User: The target is a bacterial pterin-binding domain-containing protein.

Target sequence: MAGKIKMIIDRIVEVKTNGVTSLVPMTKAKLILIGINPLKYDETTADDPDIIDKLIKYAKESGIEIASK

Starting binder sequence: QSNEKELESKLADKEMLELLKILIKILRKEAKKKKAGEESAHDKKERTSILFAVELAREAFKDMKRKGIKISKRIKSLMEELERLVSYVFSQ

This is the structural model for those sequences.
């Protein structure tokens, strides 16, 4: 379907920053350096399973649980 | 006492240091390639992504200053090194 990649990115940013807005660009920069540019994904972007798997793996390594649904 | 603000400052300092170290390591590798004349088309695409990450680091630094988050001497030093490397790698 669509929009799941953006949802996961938003969740990672939310959890990693925990309301500390200075961490938002830091977190986005780290995603870019692993090959995931947050600007490429919005609610209409198809749910690419390879990108989703990469995001779930990154989140897990950072201690973030992402719901698979 | 503002324990929340002190905790935010420590977290921002830690995360910013980690980001800057990664970027500087990457940029030092790119600078060596440029000096040695070993640049490829793939390297130039990768540098676009690096430059975007640098811009986000600049945004984070400006945001920390705007919010009055104490910026450690080490972060200031790493930002200076970052800017020097960016200037060299992306020149010409």
């Amino acid at each position: 379907m669509a929009g799941k990649i953006k949802m996961i990115i938003d969740r990672i940013v939310e959890v990693k920053t925990n309301g500390v807005t200075s961490l938002v660009p830091m977190t986005k920069a780290k995603l870019i350096l692993i090959g995931i540019n947050p600007l490429k994904y919005d609610e209409t972007t198809a749910d690419d399973p390879d990108i989703i798997d990469k995001l779930i793996k990154y989140a897990k390594e950072s201690g973030i649980e992402i719901a698979s649904k | 006492q503002s324990n929340e603000k002190e905790l935010e400052s420590k977290l921002a300092d830690k995360e910013m240091l980690e980001l800057l170290k990664i970027l500087i390591k990457i940029l030092r590798k790119e600078a060596k390639k440029k000096k040695a004349g070993e640049e490829s088309a793939h390297d130039k695409k990768e540098r676009t992504s690096i430059l975007f990450a640098v811009e986000l680091a600049r945004e984070a630094f400006k945001d920390m200053k705007r919010k009055g988050i104490k910026i450690s001497k080490r972060i200031k030093s790493l930002m200076e090194e970052l800017e020097r490397l960016v200037s060299y790698v992306f020149s010409q």

Advisor: All structures and outcomes here come from computational predictions, not measurements.

User: The first variant changes the binder's E to I at position 15 and M to T at position 64. E15 touches target L23 and forms a salt bridge with target K30, while M64 rests on target M26. What happens?

Advisor: The predicted loss is large, and the binder has no reliable placement. Removing the charge pair or the methionine's packing could be responsible.

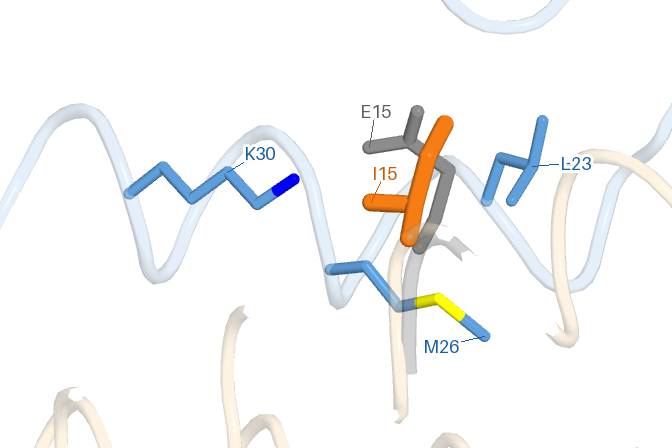
E to I at position 15, overlaid on the parent's pose near target L23, M26 and K30, with the old side chain gray, the new one orange and target residues blue. Throughout, dashed lines are the polar contacts of just the one model drawn; the text counts only contacts that most of the models share.

User: What about F to D at position 52, where phenylalanine lies against target I32 and L39?

Advisor: That brings a predicted gain and becomes the parent sequence. D52 still touches L39 and adds a hydrogen bond to target N37, whose amide probably suits a polar partner.

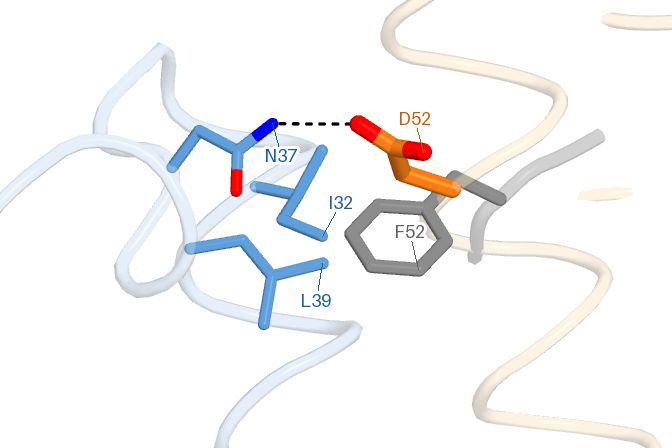
F to D at position 52, with target I32, N37 and L39.

User: Binder K67 hydrogen-bonds to target T21. How does K to H at position 67 fare?

Advisor: It gives a predicted loss. Histidine only grazes target S22, and probably lacks the reach to keep the T21 bond.

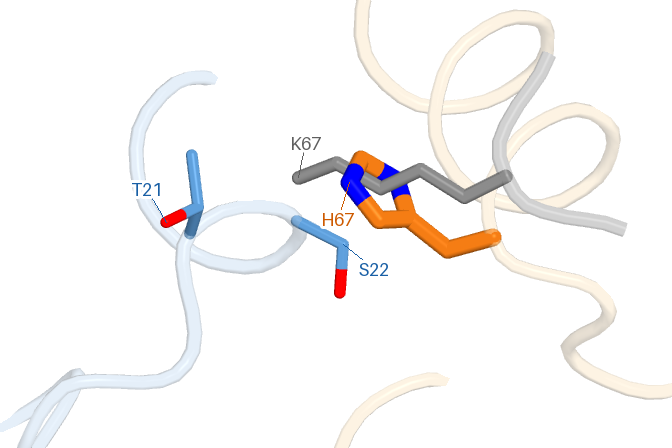
K to H at position 67, with target T21 and S22.

User: Next are E to M at position 8 and D to E at position 63. E8 touches target V20 and hydrogen-bonds to target S22; D63 brushes target T21 and S22.

Advisor: The pair is a predicted loss. M8 stays on V20 and E63 settles against S22, but methionine drops the hydrogen bond, which may contribute.

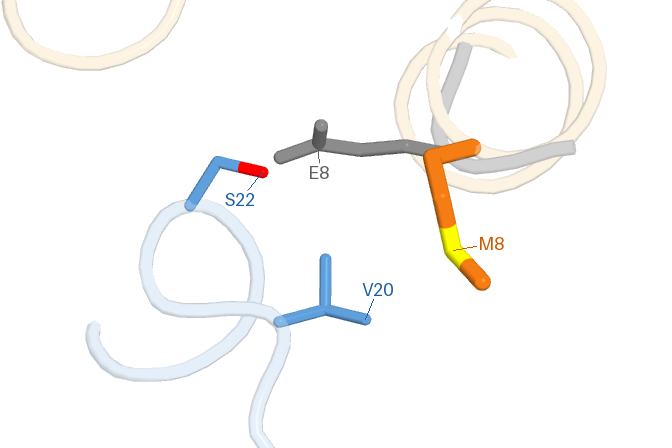
E to M at position 8, with target V20 and S22.

User: And L to A at position 11 with L to E at position 56? L11 skims target L23, while L56 lies across target P25, K28 and A29.

Advisor: Again, a loss is predicted. Both new residues keep the same neighbours, but a charge may sit poorly against the nonpolar P25 and A29, even with K28 nearby.

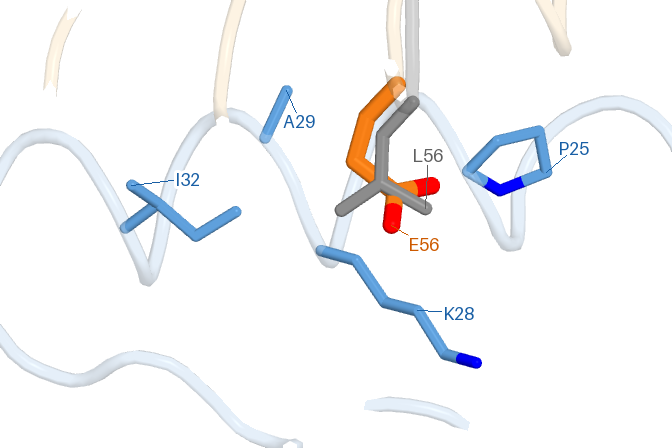
L to E at position 56, with target P25, K28, A29 and I32.

User: Suppose that leucine becomes larger, L to W at position 56, along with S to L at position 49. S49 lightly touches target I32 and N37.

Advisor: This produces a large predicted loss. Both new side chains reach I32, while binder D52 leaves target L39. Crowding is plausible, though either change could cause it.

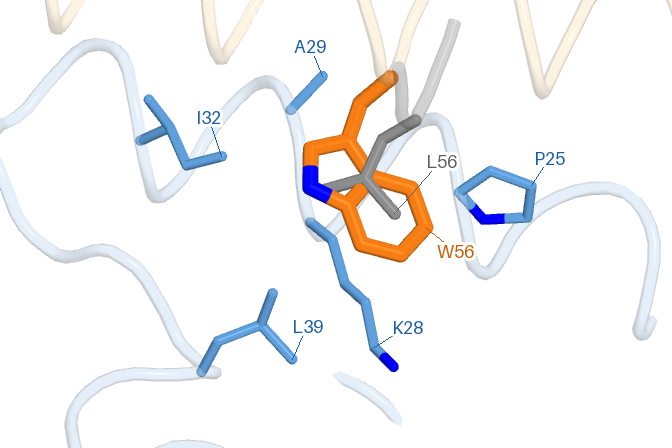
L to W at position 56, with target P25, K28, A29, I32 and L39.

User: How about E to S at position 15 and L to F at position 19? E15 pairs with target K30, and L19 nestles against target M26, A29 and K30.

Advisor: The result is a large predicted loss, with no dependable pose. Serine cannot form the salt bridge, and phenylalanine may fit poorly in leucine's space.

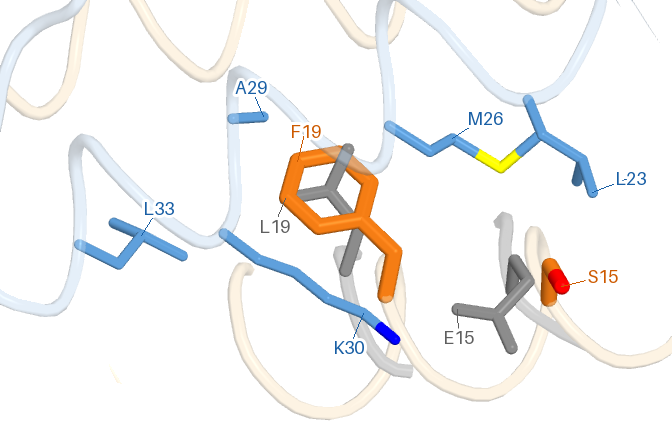
L to F at position 19 and E to S at position 15, with target L23, M26, A29, K30 and L33.

User: Now take A to L at position 12 and I to L at position 50. A12 only just reaches target S22, L23 and M26; I50 has no consistent target contact.

Advisor: A predicted gain makes this the parent sequence. L12 packs against all three, and binder S49 and D63 gain hydrogen bonds to target N37 and S22. L50 still lacks steady contact, so filling space at position 12 is the likelier explanation, though it is not tested alone.

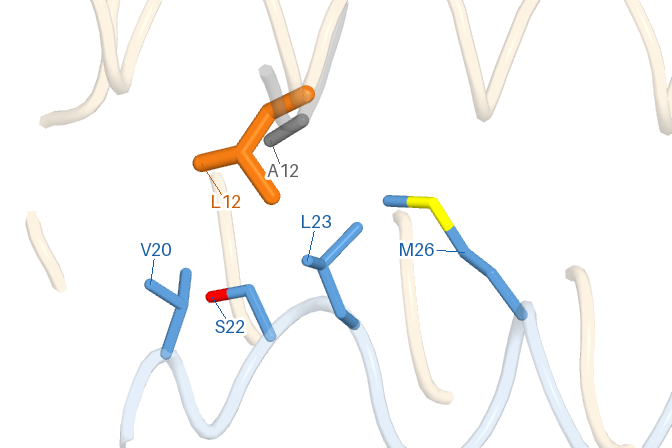
A to L at position 12, with target V20, S22, L23 and M26.

User: Binder A53 sits against target I32. What does A to D at position 53 do?

Advisor: It causes a large predicted loss and leaves the pose uncertain. The likely problem is burying a charge against a hydrophobic surface.

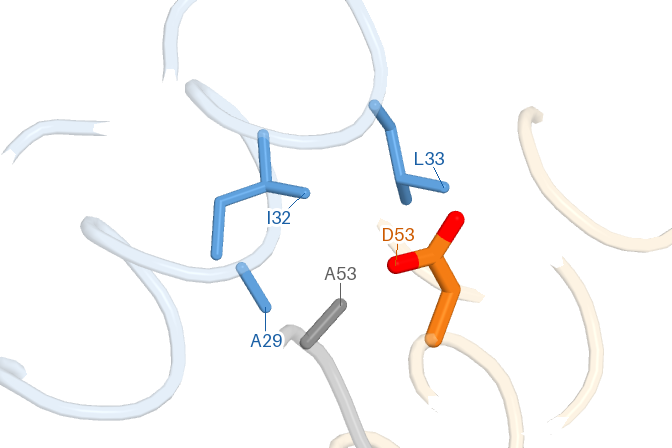
A to D at position 53, with target A29, I32 and L33.

User: What of L to F at position 12 and S to R at position 49? L12 covers target S22, L23 and M26, and S49 bonds to target N37.

Advisor: Together they incur a large predicted loss. F12 loses S22, R49 lies on target I32, and neither R49 nor binder D52 bonds to N37. Both replacements may be too bulky.

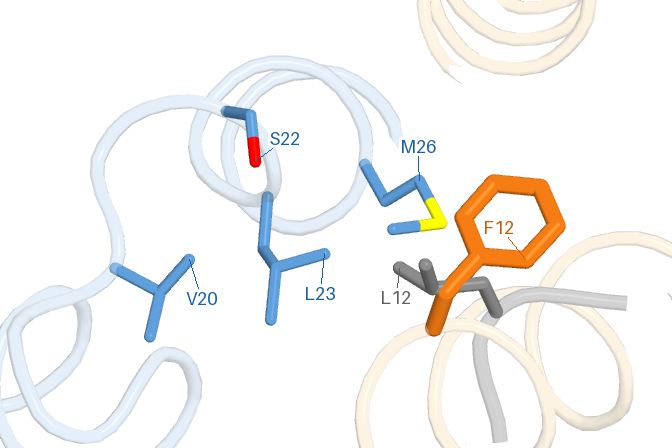
L to F at position 12, with target V20, S22, L23 and M26.

User: Consider A to L at position 53 and E to D at position 59, whose current residues touch target I32 and P25, respectively.

Advisor: The prediction is essentially unchanged, so the parent sequence stays. D59 keeps P25, and L53 adds target A29 and L33. Losses elsewhere, including binder S49's bond to target N37, may offset that packing.

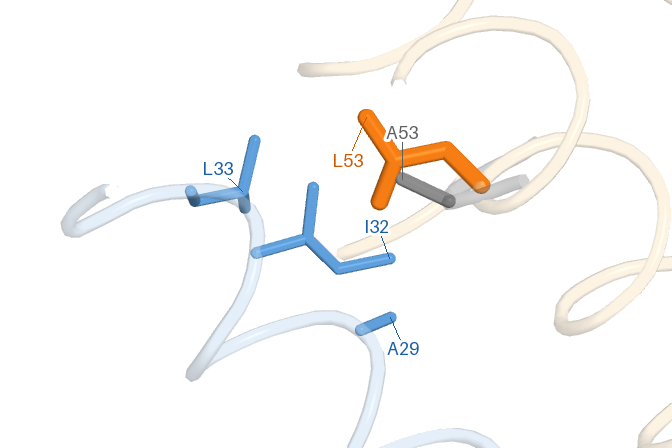
A to L at position 53, with target A29, I32 and L33.

User: What about L to F at position 19 and L to F at position 56? L19 contacts target M26, A29 and K30; L56 contacts target P25, K28 and A29.

Advisor: They yield a predicted loss. F56 extends to target I32 and L39, but F19 trades M26 and K30 for target L33, and binder E18 loses its salt bridge to K30. The rings may disturb the fit between the helices.

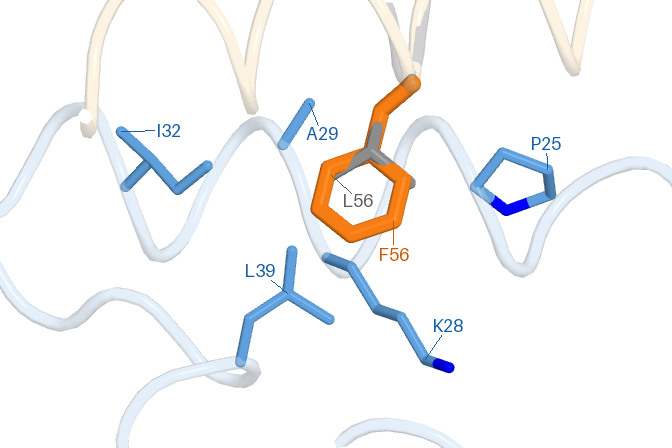
L to F at position 56, with target P25, K28, A29, I32 and L39.

User: Another variant has L to D at position 11, where leucine touches target L23, and L to R at position 19, beside target M26, A29 and K30.

Advisor: Here the predicted loss is large. D11 hardly reaches L23, and R19 brings positive charge close to K30, which loses its salt bridges with binder E15 and E18. Repulsion is a likely contributor.

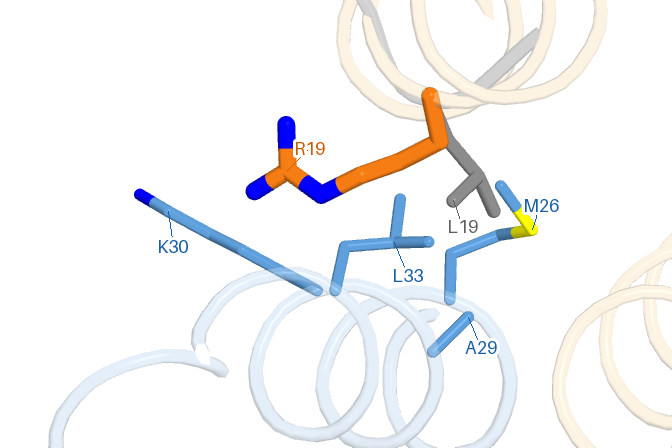
L to R at position 19, with target M26, A29, K30 and L33.

User: And E to L at position 15 with D to P at position 52? E15 contacts target L23 and K30; D52 contacts target N37 and L39.

Advisor: A large loss is predicted, with no trustworthy pose. Neither replacement can keep the old side chain's polar bond, and proline may also distort the binder's second helix.

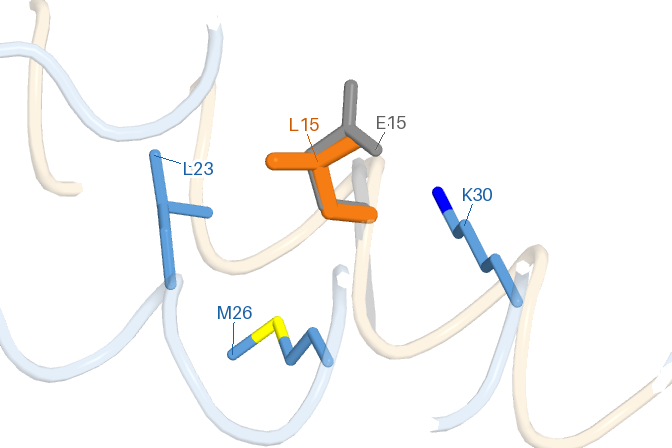
E to L at position 15, overlaid on the parent's pose, with target L23, M26 and K30.

User: What happens with A to P at position 53 and A to S at position 60? A53 touches target I32, and A60 touches target P25 and M26.

Advisor: This is a large predicted loss. P53 reaches target A29, I32 and L33, and S60 bonds to M26's backbone but leaves P25. Helix strain from proline may outweigh the added contacts.

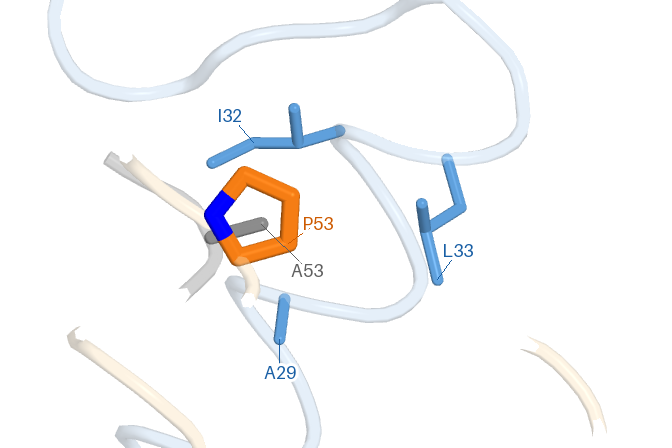
A to P at position 53, with target A29, I32 and L33.

User: How does D to L at position 52 do alone? The aspartate bonds to target N37 and touches target L39.

Advisor: It shows a predicted loss. L52 shifts to target I32, and binder S49 also loses its N37 bond. As with phenylalanine, hydrophobic packing here seems worth less than hydrogen bonding.

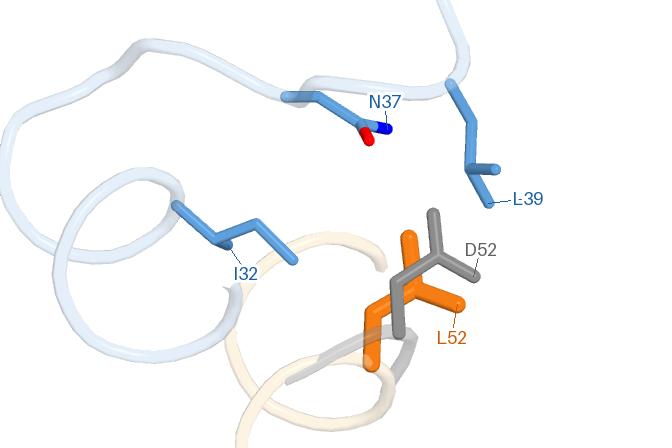
D to L at position 52, with target I32, N37 and L39.

User: What about Q to S at position 1 and S to D at position 49? Q1 has no stable target contact, while S49 bonds to target N37.

Advisor: The pair gives a predicted gain and is carried forward. D49 keeps the N37 bond, touches target I32 and forms a salt bridge with target K40. S1 makes no steady contact, so the new charge pair is the probable cause.

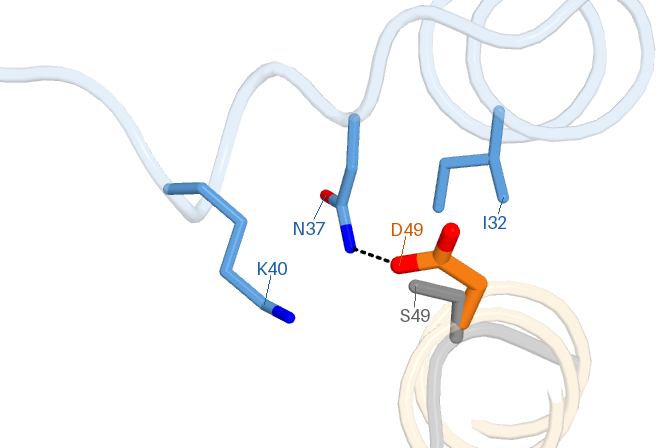
S to D at position 49, with target I32, N37 and K40.

User: Which design is best overall?

Advisor: That last variant, with a confidently modelled interface and a large predicted gain over the start. It carries S1, L12, D49, L50 and D52.

Final sequence: SSNEKELESKLLDKEMLELLKILIKILRKEAKKKKAGEESAHDKKERTDLLDAVELAREAFKDMKRKGIKISKRIKSLMEELERLVSYVFSQ

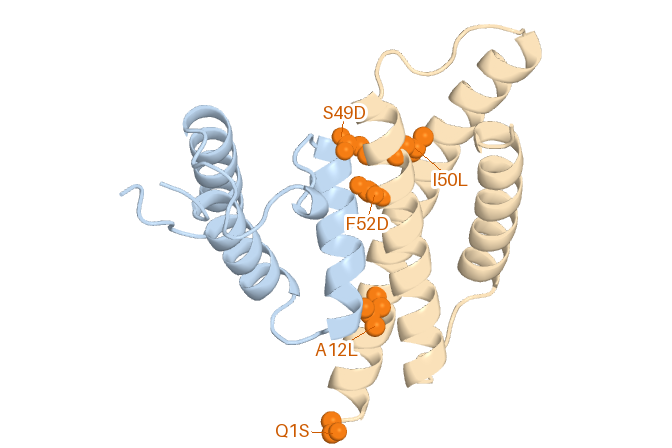
The final complex, with the target pale blue, the binder pale orange and side chains that differ from the start as orange spheres.

User: What does this target want from a binder?

Advisor: The predictions favor a nonpolar core flanked by matching polar groups. Binder L12, M16, L19, I22, L23, A53, L56 and A60 cover the target's surface from V20 to L33. Leucine suits positions 12, 19 and 56, while position 53 appears to accept alanine or leucine.

Around that core, they favor acidic binder residues: E15 and E18 for target K30, D49 for target N37 and K40, and D52 for N37. Binder D63 and K67 add hydrogen bonds to target S22 and T21.

They disfavor charge at binder position 53, hydrophobic residues at 52 and histidine at 67. With less certainty, because these changes come in pairs, they also argue against replacing binder E15, aromatic rings at 12, 19 or 56, charges at 19 or 56, bulky residues at 49 and proline within the second helix.